The target is molybdopterin-guanine dinucleotide biosynthesis protein A from Chloroflexales, possibly just one domain of it.

Target sequence: MFARVQSVEPSDGQRVRVVFTTGEEREIDLSPYIATGPIFALVRTDPAFFRTVFVDGGTVAWPNGADIDPDVLYHGRTPPWAEATLYTEESRSR

Starting nanobody, numbered sequentially along the chain: QVQLVETGGGLVQAGGSLRLSCAASGSTSSIYFVGWFRQAPGKEREFVATIIWSDDTTYYADSVKGRFTISRDNGKNMVYLQMHSLKPEDTAIYYCAAGVRGSGGTYRSKRYWGQGTQVTVSS

Co-folded model of the target and the binder:
């Protein structure tokens, strides 16, 4: 029922390969999840920092304390509150 | 397992300097970053600085850039946070944290924390 991240490896761009405790392996585009928020600024703007991703507490995390909810990763959906935030940020153009 | 011990905290006047040390011991060959975090009374723990073990690349929170420097002793498991131009808002418990990857696919990555060291900056 609860899927947790067992391992993570960075791949192309802002994508990662994740193995869940269910045994399922997926390649996931993290860009929607890291697009906003000050804690994700390094993650989204510095490719070398993005590649420091690791597993902490059963999910994808970075050395500055940023992390992503494992349920969001497993279901492949943006939560409603994150959709509103992501839409606003994407509308502003980078 | 990794054990982390912070030292070097204390009381210092605003504008002063302090150097924190973090000694890592145990299964340290799996470390891939060490960082400093801090927590002021009534506030959430916040990121301060980190150093990536493979290439010594450093990253800082905006609030400390230009004032704090993270470094490590090559060939040793010692990490330092040199703090200059300290302000009363830098008052906090400072924690060392290490990111560790387990060997093979049977171990999870994990973050280890030290006990913390108090830094108090008086005006």
């Amino acid at each position: 029922m609860f899927a947790r991240v067992q391992s993570v490896e960075p791949s192309d761009g802002q994508r990662v390969r994740v193995v869940f405790t269910t045994g399922e392996e997926r390649e996931i585009d993290l860009s929607p999840y890291i697009a906003t928020g000050p804690i994700f600024a390094l993650v989204r703007t510095d490719p070398a920092f993005f590649r420091t991703v690791f597993v902490d507490g059963g999910t994808v995390a970075w050395p500055n304390g940023a992390d992503i909810d494992p349920d969001v990763l497993y279901h492949g959906r943006t939560p409603p509150w994150a959709e509103a935030t992501l839409y606003t940020e994407e509308s502003r153009s980078r | 397992q990794v054990q982390l011990v912070e030292t070097g905290g204390g009381l210092v006047q605003a504008g002063g300097s302090l150097r924190l040390s973090c000694a890592a011991s145990g299964s340290t060959s799996s470390i891939y970053f060490v960082g400093w975090f801090r927590q002021a009374p009534g506030k959430e723990r916040e990121f301060v600085a980190t150093i990536i073990w493979s290439d010594d690349t450093t990253y800082y929170a905006d609030s400390v850039k230009g004032r704090f420097t993270i470094s490590r002793d090559n060939g040793k498991n010692m990490v330092y946070l040199q703090m200059h131009s300290l302000k009363p808002e830098d008052t906090a418990i400072y924690y060392c944290a290490a990111g560790v990857r387990g060997s093979g696919g049977t171990y999870r990555s994990k973050r280890y924390w030290g006990q913390g060291t108090q830094v108090t900056v008086s005006s």

Every structure and binding outcome here is a computed prediction, not a measurement.

## Mutant 1: positions 50, 109 and 111

Q: If you try T50L, S109E and R111E in the binder, what outcome would you anticipate?

A: A large decline in predicted binding, with no reliable placement on the target. In the starting design, T50 in CDR2 rests against target P63, and S109 in CDR3 against target F54. R111, also in CDR3, forms a salt bridge with target D56 and a hydrogen bond to the backbone of target W62. Glutamate there would face another negative charge, a plausible problem, though any of the three mutations could contribute.

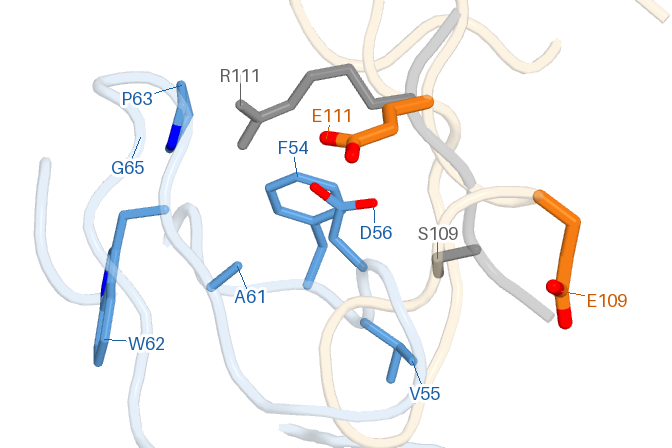
R111E and S109E overlaid on the earlier pose near target F54, D56 and W62, with old side chains in gray, new ones in orange and target residues in blue. The close-ups each come from a single predicted structure, whose polar contacts are dashed; the description keeps to bonds found in a majority of the models.

## Mutant 2: position 59

Q: Is Y59T predicted to be affinity-enhancing, affinity-reducing or affinity-neutral?

A: Strongly affinity-reducing in the prediction, and the complex becomes uncertain. The binder's Y59, in CDR2, lies against target L42 and F49, both helical, and the loop residue D46. Threonine keeps a hydroxyl but is probably too short to cover that largely hydrophobic patch.

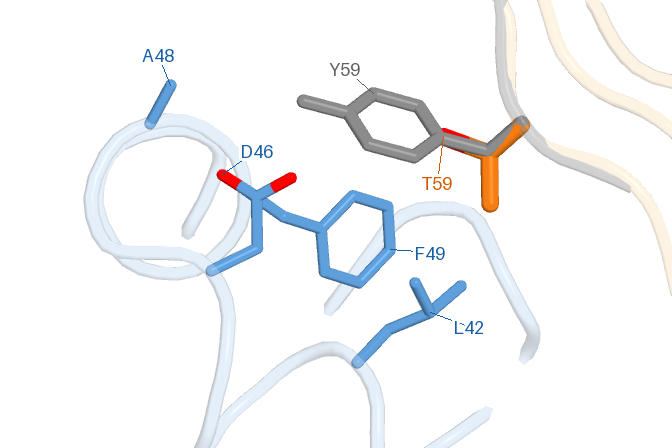
Y59T overlaid on the earlier pose beside target L42, D46 and F49.

## Mutant 3: positions 32, 33 and 59

Q: Do Y32V, F33I and Y59N together improve the modelled fit with the target?

A: No, predicted binding worsens sharply, and no convincing pose emerges. In the starting CDR1, Y32 and F33 both contact target F54, and F33 also meets target P63. This mutant removes both rings along with the one at 59. Smaller side chains probably leave both hydrophobic patches poorly covered, but their separate costs are unknown.

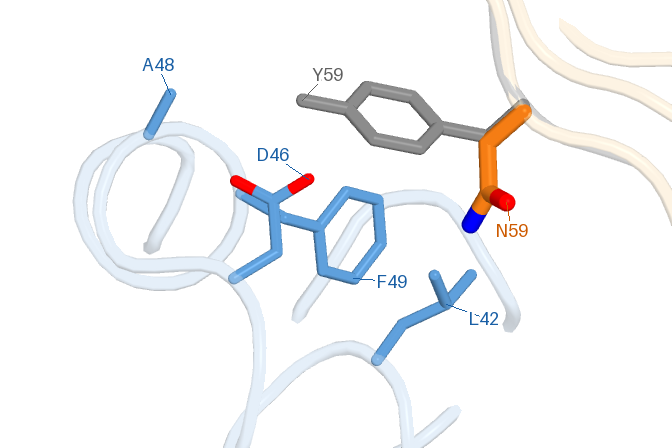
Y59N overlaid on the earlier pose near target L42, D46 and F49.

## Mutant 4: position 32

Q: What's the predicted binding outcome of Y32F?

A: An improvement, so Y32F is carried forward into the best design so far. The binder's F32 sits against target F54, just as the tyrosine does. Only the hydroxyl is gone, and a less polar ring may suit this aromatic neighbour better. That is an inference, since the contact itself is unchanged.

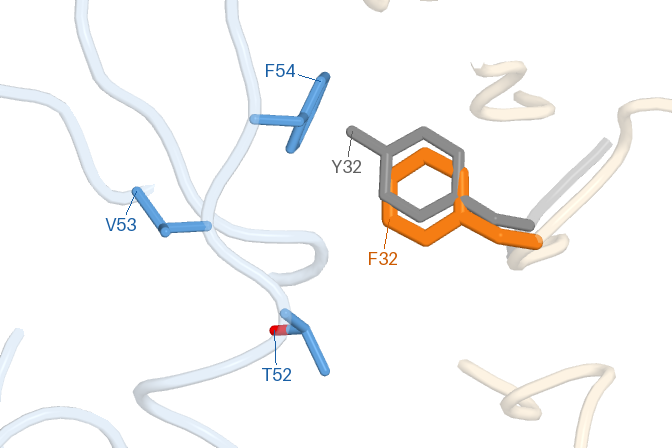
Y32F beside target T52, V53 and F54.

## Mutant 5: positions 59 and 111

Q: What would you expect from putting Y59R and R111S into the binder?

A: A steep decline in predicted binding, without a dependable pose. Arginine at 59 could in principle pair with target D46, but it replaces a ring against target L42 and F49 with a charged chain. In the best design so far, R111 contacts target F54 as well as D56 and W62, and serine has neither its reach nor its charge. Either loss could matter.

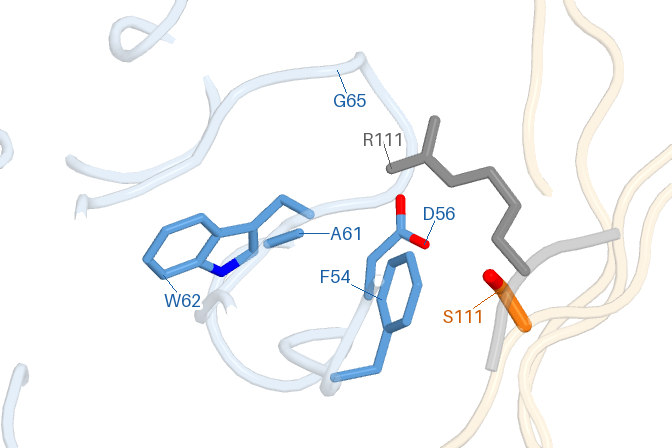
R111S near target F54, D56 and W62.

## Mutant 6: position 59

Q: How would you categorise the predicted effect of Y59I on affinity?

A: Affinity-reducing, by a wide predicted margin, and the binder's placement is again unclear. Isoleucine is hydrophobic, like target L42 and F49, so hydrophobicity alone does not seem to be enough. Together with Y59T, this suggests the patch needs tyrosine's length or flat face, perhaps with its hydroxyl.

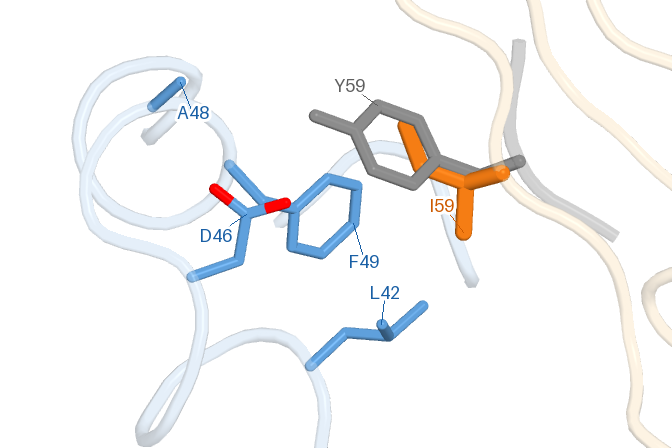
Y59I overlaid on the earlier pose next to target L42, D46 and F49.

## Mutant 7: positions 107 and 109

Q: Do Y107L and S109A improve complementarity in the modelled interface?

A: No, predicted binding worsens. In CDR3, Y107 only grazes target S7, while L107 makes a backbone hydrogen bond with target V8. A109 keeps serine's contact with target F54 but loses its hydrogen bond to the backbone of target V55. Framework residue F37 also loses touch with target G65. The missing serine hydroxyl is a plausible cause, though it is not tested alone.

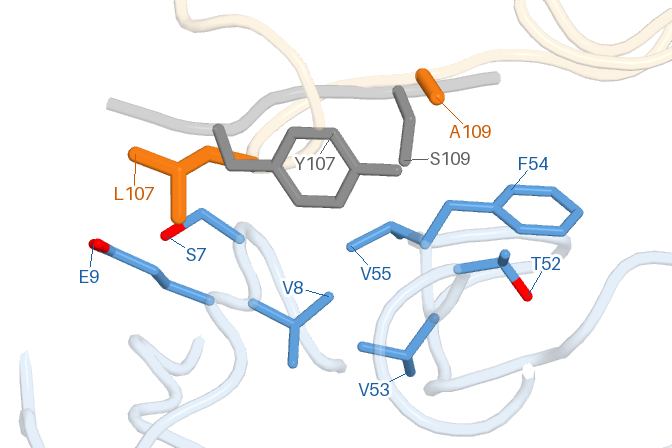
Y107L and S109A near target S7, V8, F54 and V55.

## Mutant 8: position 111

Q: What's the predicted outcome of R111E by itself?

A: A large reduction in predicted binding. E111 still touches target F54, but the salt bridge with target D56 and the hydrogen bond to the target's W62 backbone disappear. The binder's F37 also parts from target G65. A negative charge now sits close to D56, so attraction has probably become repulsion. This mutation alone could account for the outcome of mutant 1.

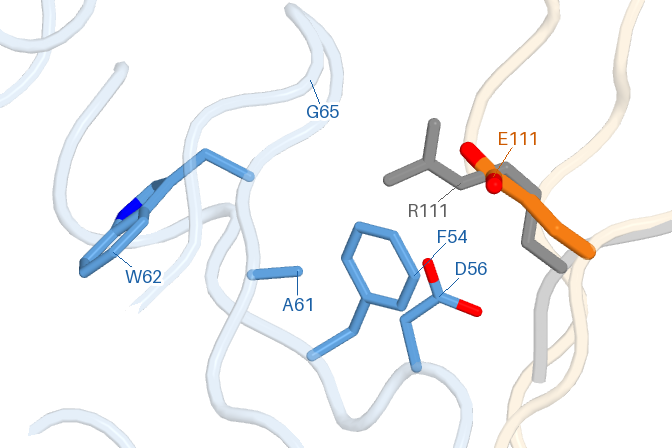
R111E beside target F54, D56 and W62.

## Mutant 9: positions 105, 109 and 111

Q: If you try G105H, S109N and R111P, what would you anticipate for binding?

A: A large predicted decline, with no trustworthy model of the complex. The binder's G105 has no consistent target contact to lose, but S109 bonds to the backbone of target V55, and R111 to target D56 and W62. Proline can replace none of arginine's polar interactions and restricts the backbone. It is a likely culprit, although the other two mutations may also disturb CDR3.

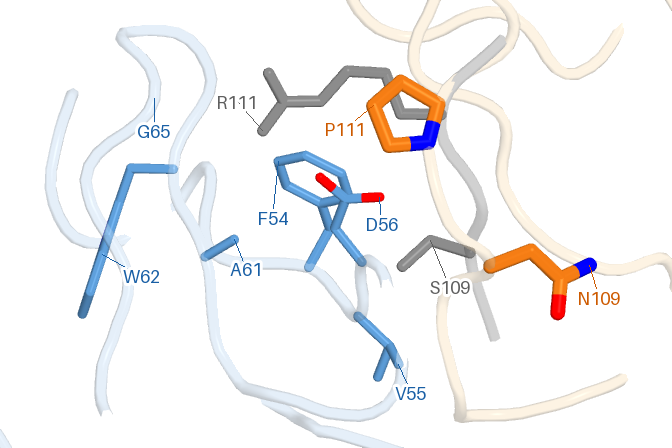
R111P and S109N overlaid on the earlier pose near target F54, V55, D56 and W62.

## Mutant 10: positions 106 and 107

Q: Is the pair T106D and Y107F predicted to enhance affinity, reduce it or leave it alone?

A: It is predicted to enhance affinity, and both mutations join the best design so far. Neither new side chain makes a lasting target contact, and the faint touch between Y107 and target S7 is gone.

The gains are elsewhere in CDR3. R101 hydrogen-bonds to the backbone of target R51, and the backbones of K110 and R111 bond to target V55 and D56, respectively. S109 gives up its contact with target F54. The pair may help the loop settle along this target strand, but neither mutation can be credited alone.

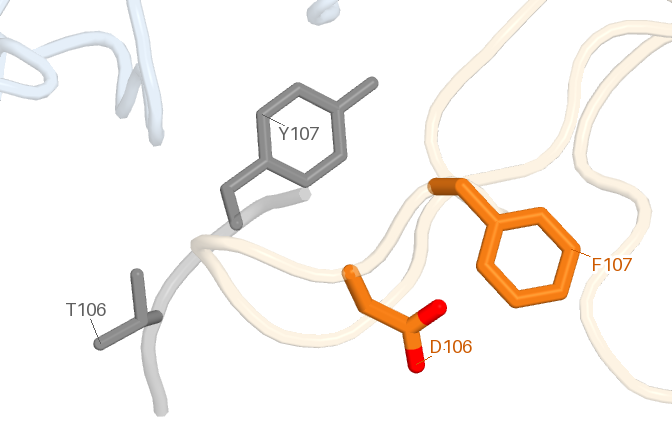
Y107F and T106D, with the old binder overlaid on the new pose and no target residue close enough to draw.

## Mutant 11: positions 110 and 111

Q: Do K110D and R111I give a better modelled fit to the target?

A: No, predicted binding is much worse, and the pose shifts. The binder's K110 makes a backbone hydrogen bond with target V55, which D110 merely brushes. I111 retains contact with target F54 but loses the bonds to target D56 and W62. New contacts from F107 to target E9 and from S109 to target F54 do not compensate. Removing two positive charges and adding a negative one probably suits the area around D56 poorly.

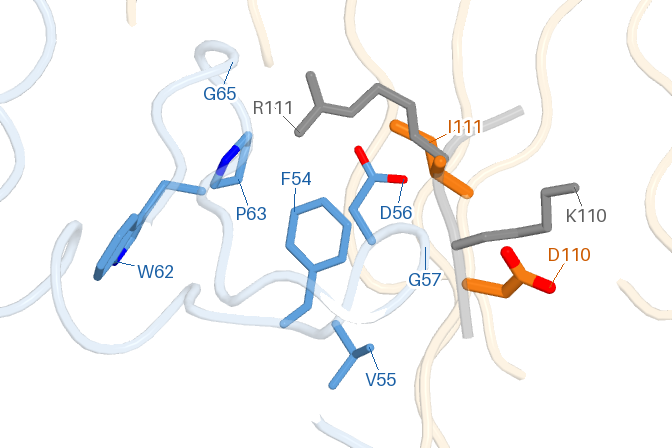
R111I and K110D near target F54, V55, D56 and W62.

## Mutant 12: positions 34, 58 and 107

Q: What's the predicted binding outcome of V34M, T58P and F107P?

A: An improvement, and all three are carried forward. These positions, in CDR1, CDR2 and CDR3 respectively, make no persistent target contact before or after. The binder's K110 gains contact with target D56 but loses its backbone bond to target V55. S109 no longer rests against V55, and R101 loses its bond to target R51. These contacts do not explain the gain. The prolines might steady their loops, or methionine might improve internal packing.

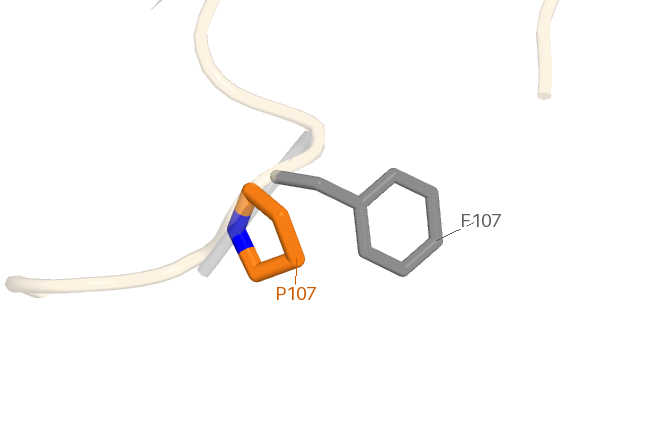
F107P, with no target residue near enough to be shown.

## Mutant 13: positions 32 and 101

Q: What would you expect if the binder carries F32W and R101W?

A: A large decline in predicted binding. W32 reaches target T52 and P63 in addition to F54, and W101 also lies against F54. However, the hydrogen bonds from R101 to the backbone of target T52 and V53 are lost. So are bonds from the binder's S109 and R111 to target G57 and P63, respectively, and K110's contact with target D56. Two bulky rings may crowd F54 and displace CDR3, though their effects cannot be separated.

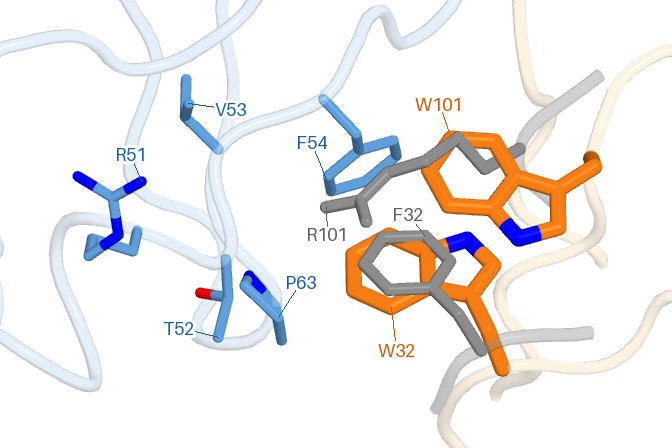
F32W and R101W around target T52, V53, F54 and P63.

## Mutant 14: positions 33 and 52

Q: Would you categorise F33K with I52S as enhancing, reducing or neutral for predicted affinity?

A: Strongly reducing, and the prediction finds no clear binding arrangement. The binder's F33 spans target F54 and P63, while its I52, in CDR2, meets target T52. Lysine brings a charge to a nonpolar surface, and serine removes most of isoleucine's bulk. Both plausibly weaken the packing.

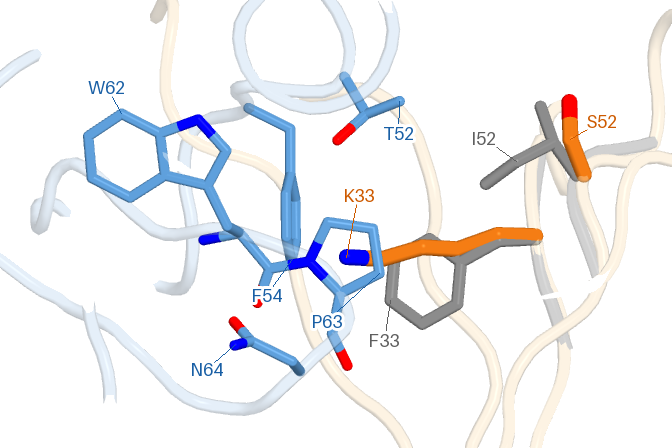
F33K and I52S overlaid on the earlier pose near target T52, F54 and P63.

## Mutant 15: position 32

Q: Does F32P improve the modelled complementarity with the target?

A: No, predicted binding drops sharply. P32 touches target T52 and no longer contacts target F54. The binder's Y59 gains packing and a hydrogen bond with target D46, but these do not make up the difference. The likely cost is the lost aromatic contact, and proline may also distort CDR1.

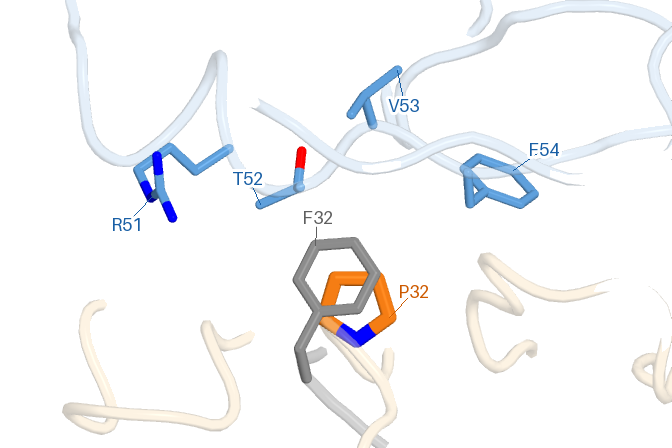
F32P near target T52 and F54, with the old binder overlaid on the new pose.

## Mutant 16: positions 33 and 104

Q: What's the predicted binding outcome of F33L and G104S?

A: A large reduction in predicted binding. L33 still contacts target F54 and P63, while S104, in CDR3, loses glycine's light contact with target Q6 and S7. The binder's R108 picks up target Q6 and V55, but R101 loses its bonds to target T52 and V53, and K110 leaves target D56. Leucine may fill the site less well, or the loop may need glycine's flexibility.

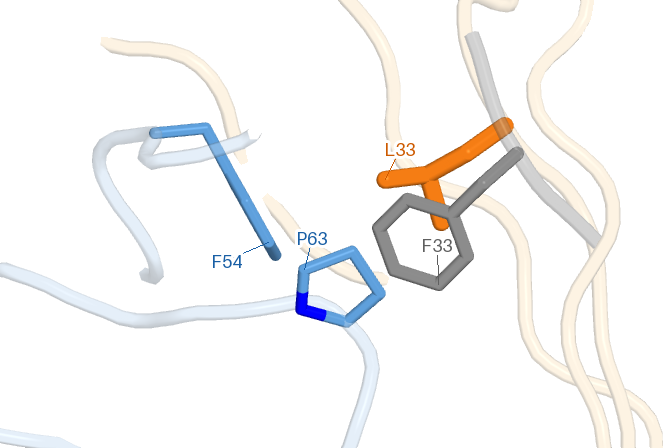
F33L against target F54 and P63.

## What this target wants from a binder

The best design overall is mutant 12, which differs from the start by Y32F, V34M, T58P, T106D and Y107P. Its interface is modelled confidently, and its predicted binding is far better than the starting design's.

Final sequence: QVQLVETGGGLVQAGGSLRLSCAASGSTSSIFFMGWFRQAPGKEREFVATIIWSDDTPYYADSVKGRFTISRDNGKNMVYLQMHSLKPEDTAIYYCAAGVRGSGGDPRSKRYWGQGTQVTVSS

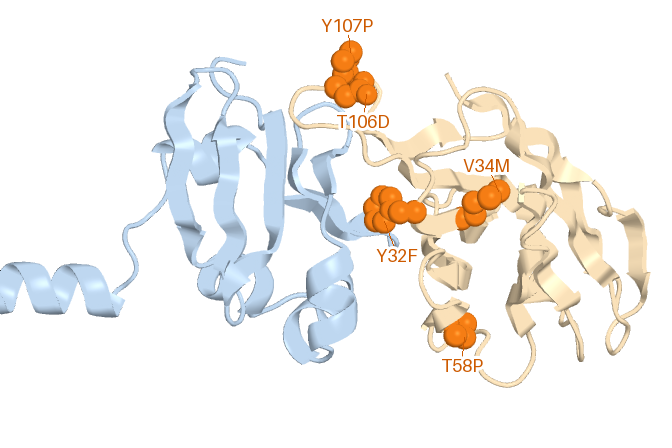
The final complex, with the target in pale blue, the binder in pale orange and side chains that differ from the start as orange spheres.

The predictions favor aromatic side chains on the target's hydrophobic patches. Phenylalanine at binder position 32 suits target F54, and tyrosine at 59 covers target L42 and F49. F33 spans target F54 and P63, although its replacements are only tested alongside other mutations. Around these, the binder's T50 meets target P63, I52 meets target T52, and framework residues F37 and F47 meet target N64.

In CDR3, they favor arginine at 111, which pairs with target D56 and bonds to the backbone of target W62 and P63. Hydrogen-bond donors at 101 and 109 also look useful, with arginine reaching the backbone of target T52 and V53, and serine that of target V55. The binder's K110 rests against target D56, and its G105 makes a backbone bond with target Q6.

The predictions disfavor negative charge near target D56, small or branched replacements for the binder's Y59, proline at 32, and tryptophans at 32 and 101 together. The modelled gains come from one conservative change at the interface and from combinations at positions with little or no direct target contact.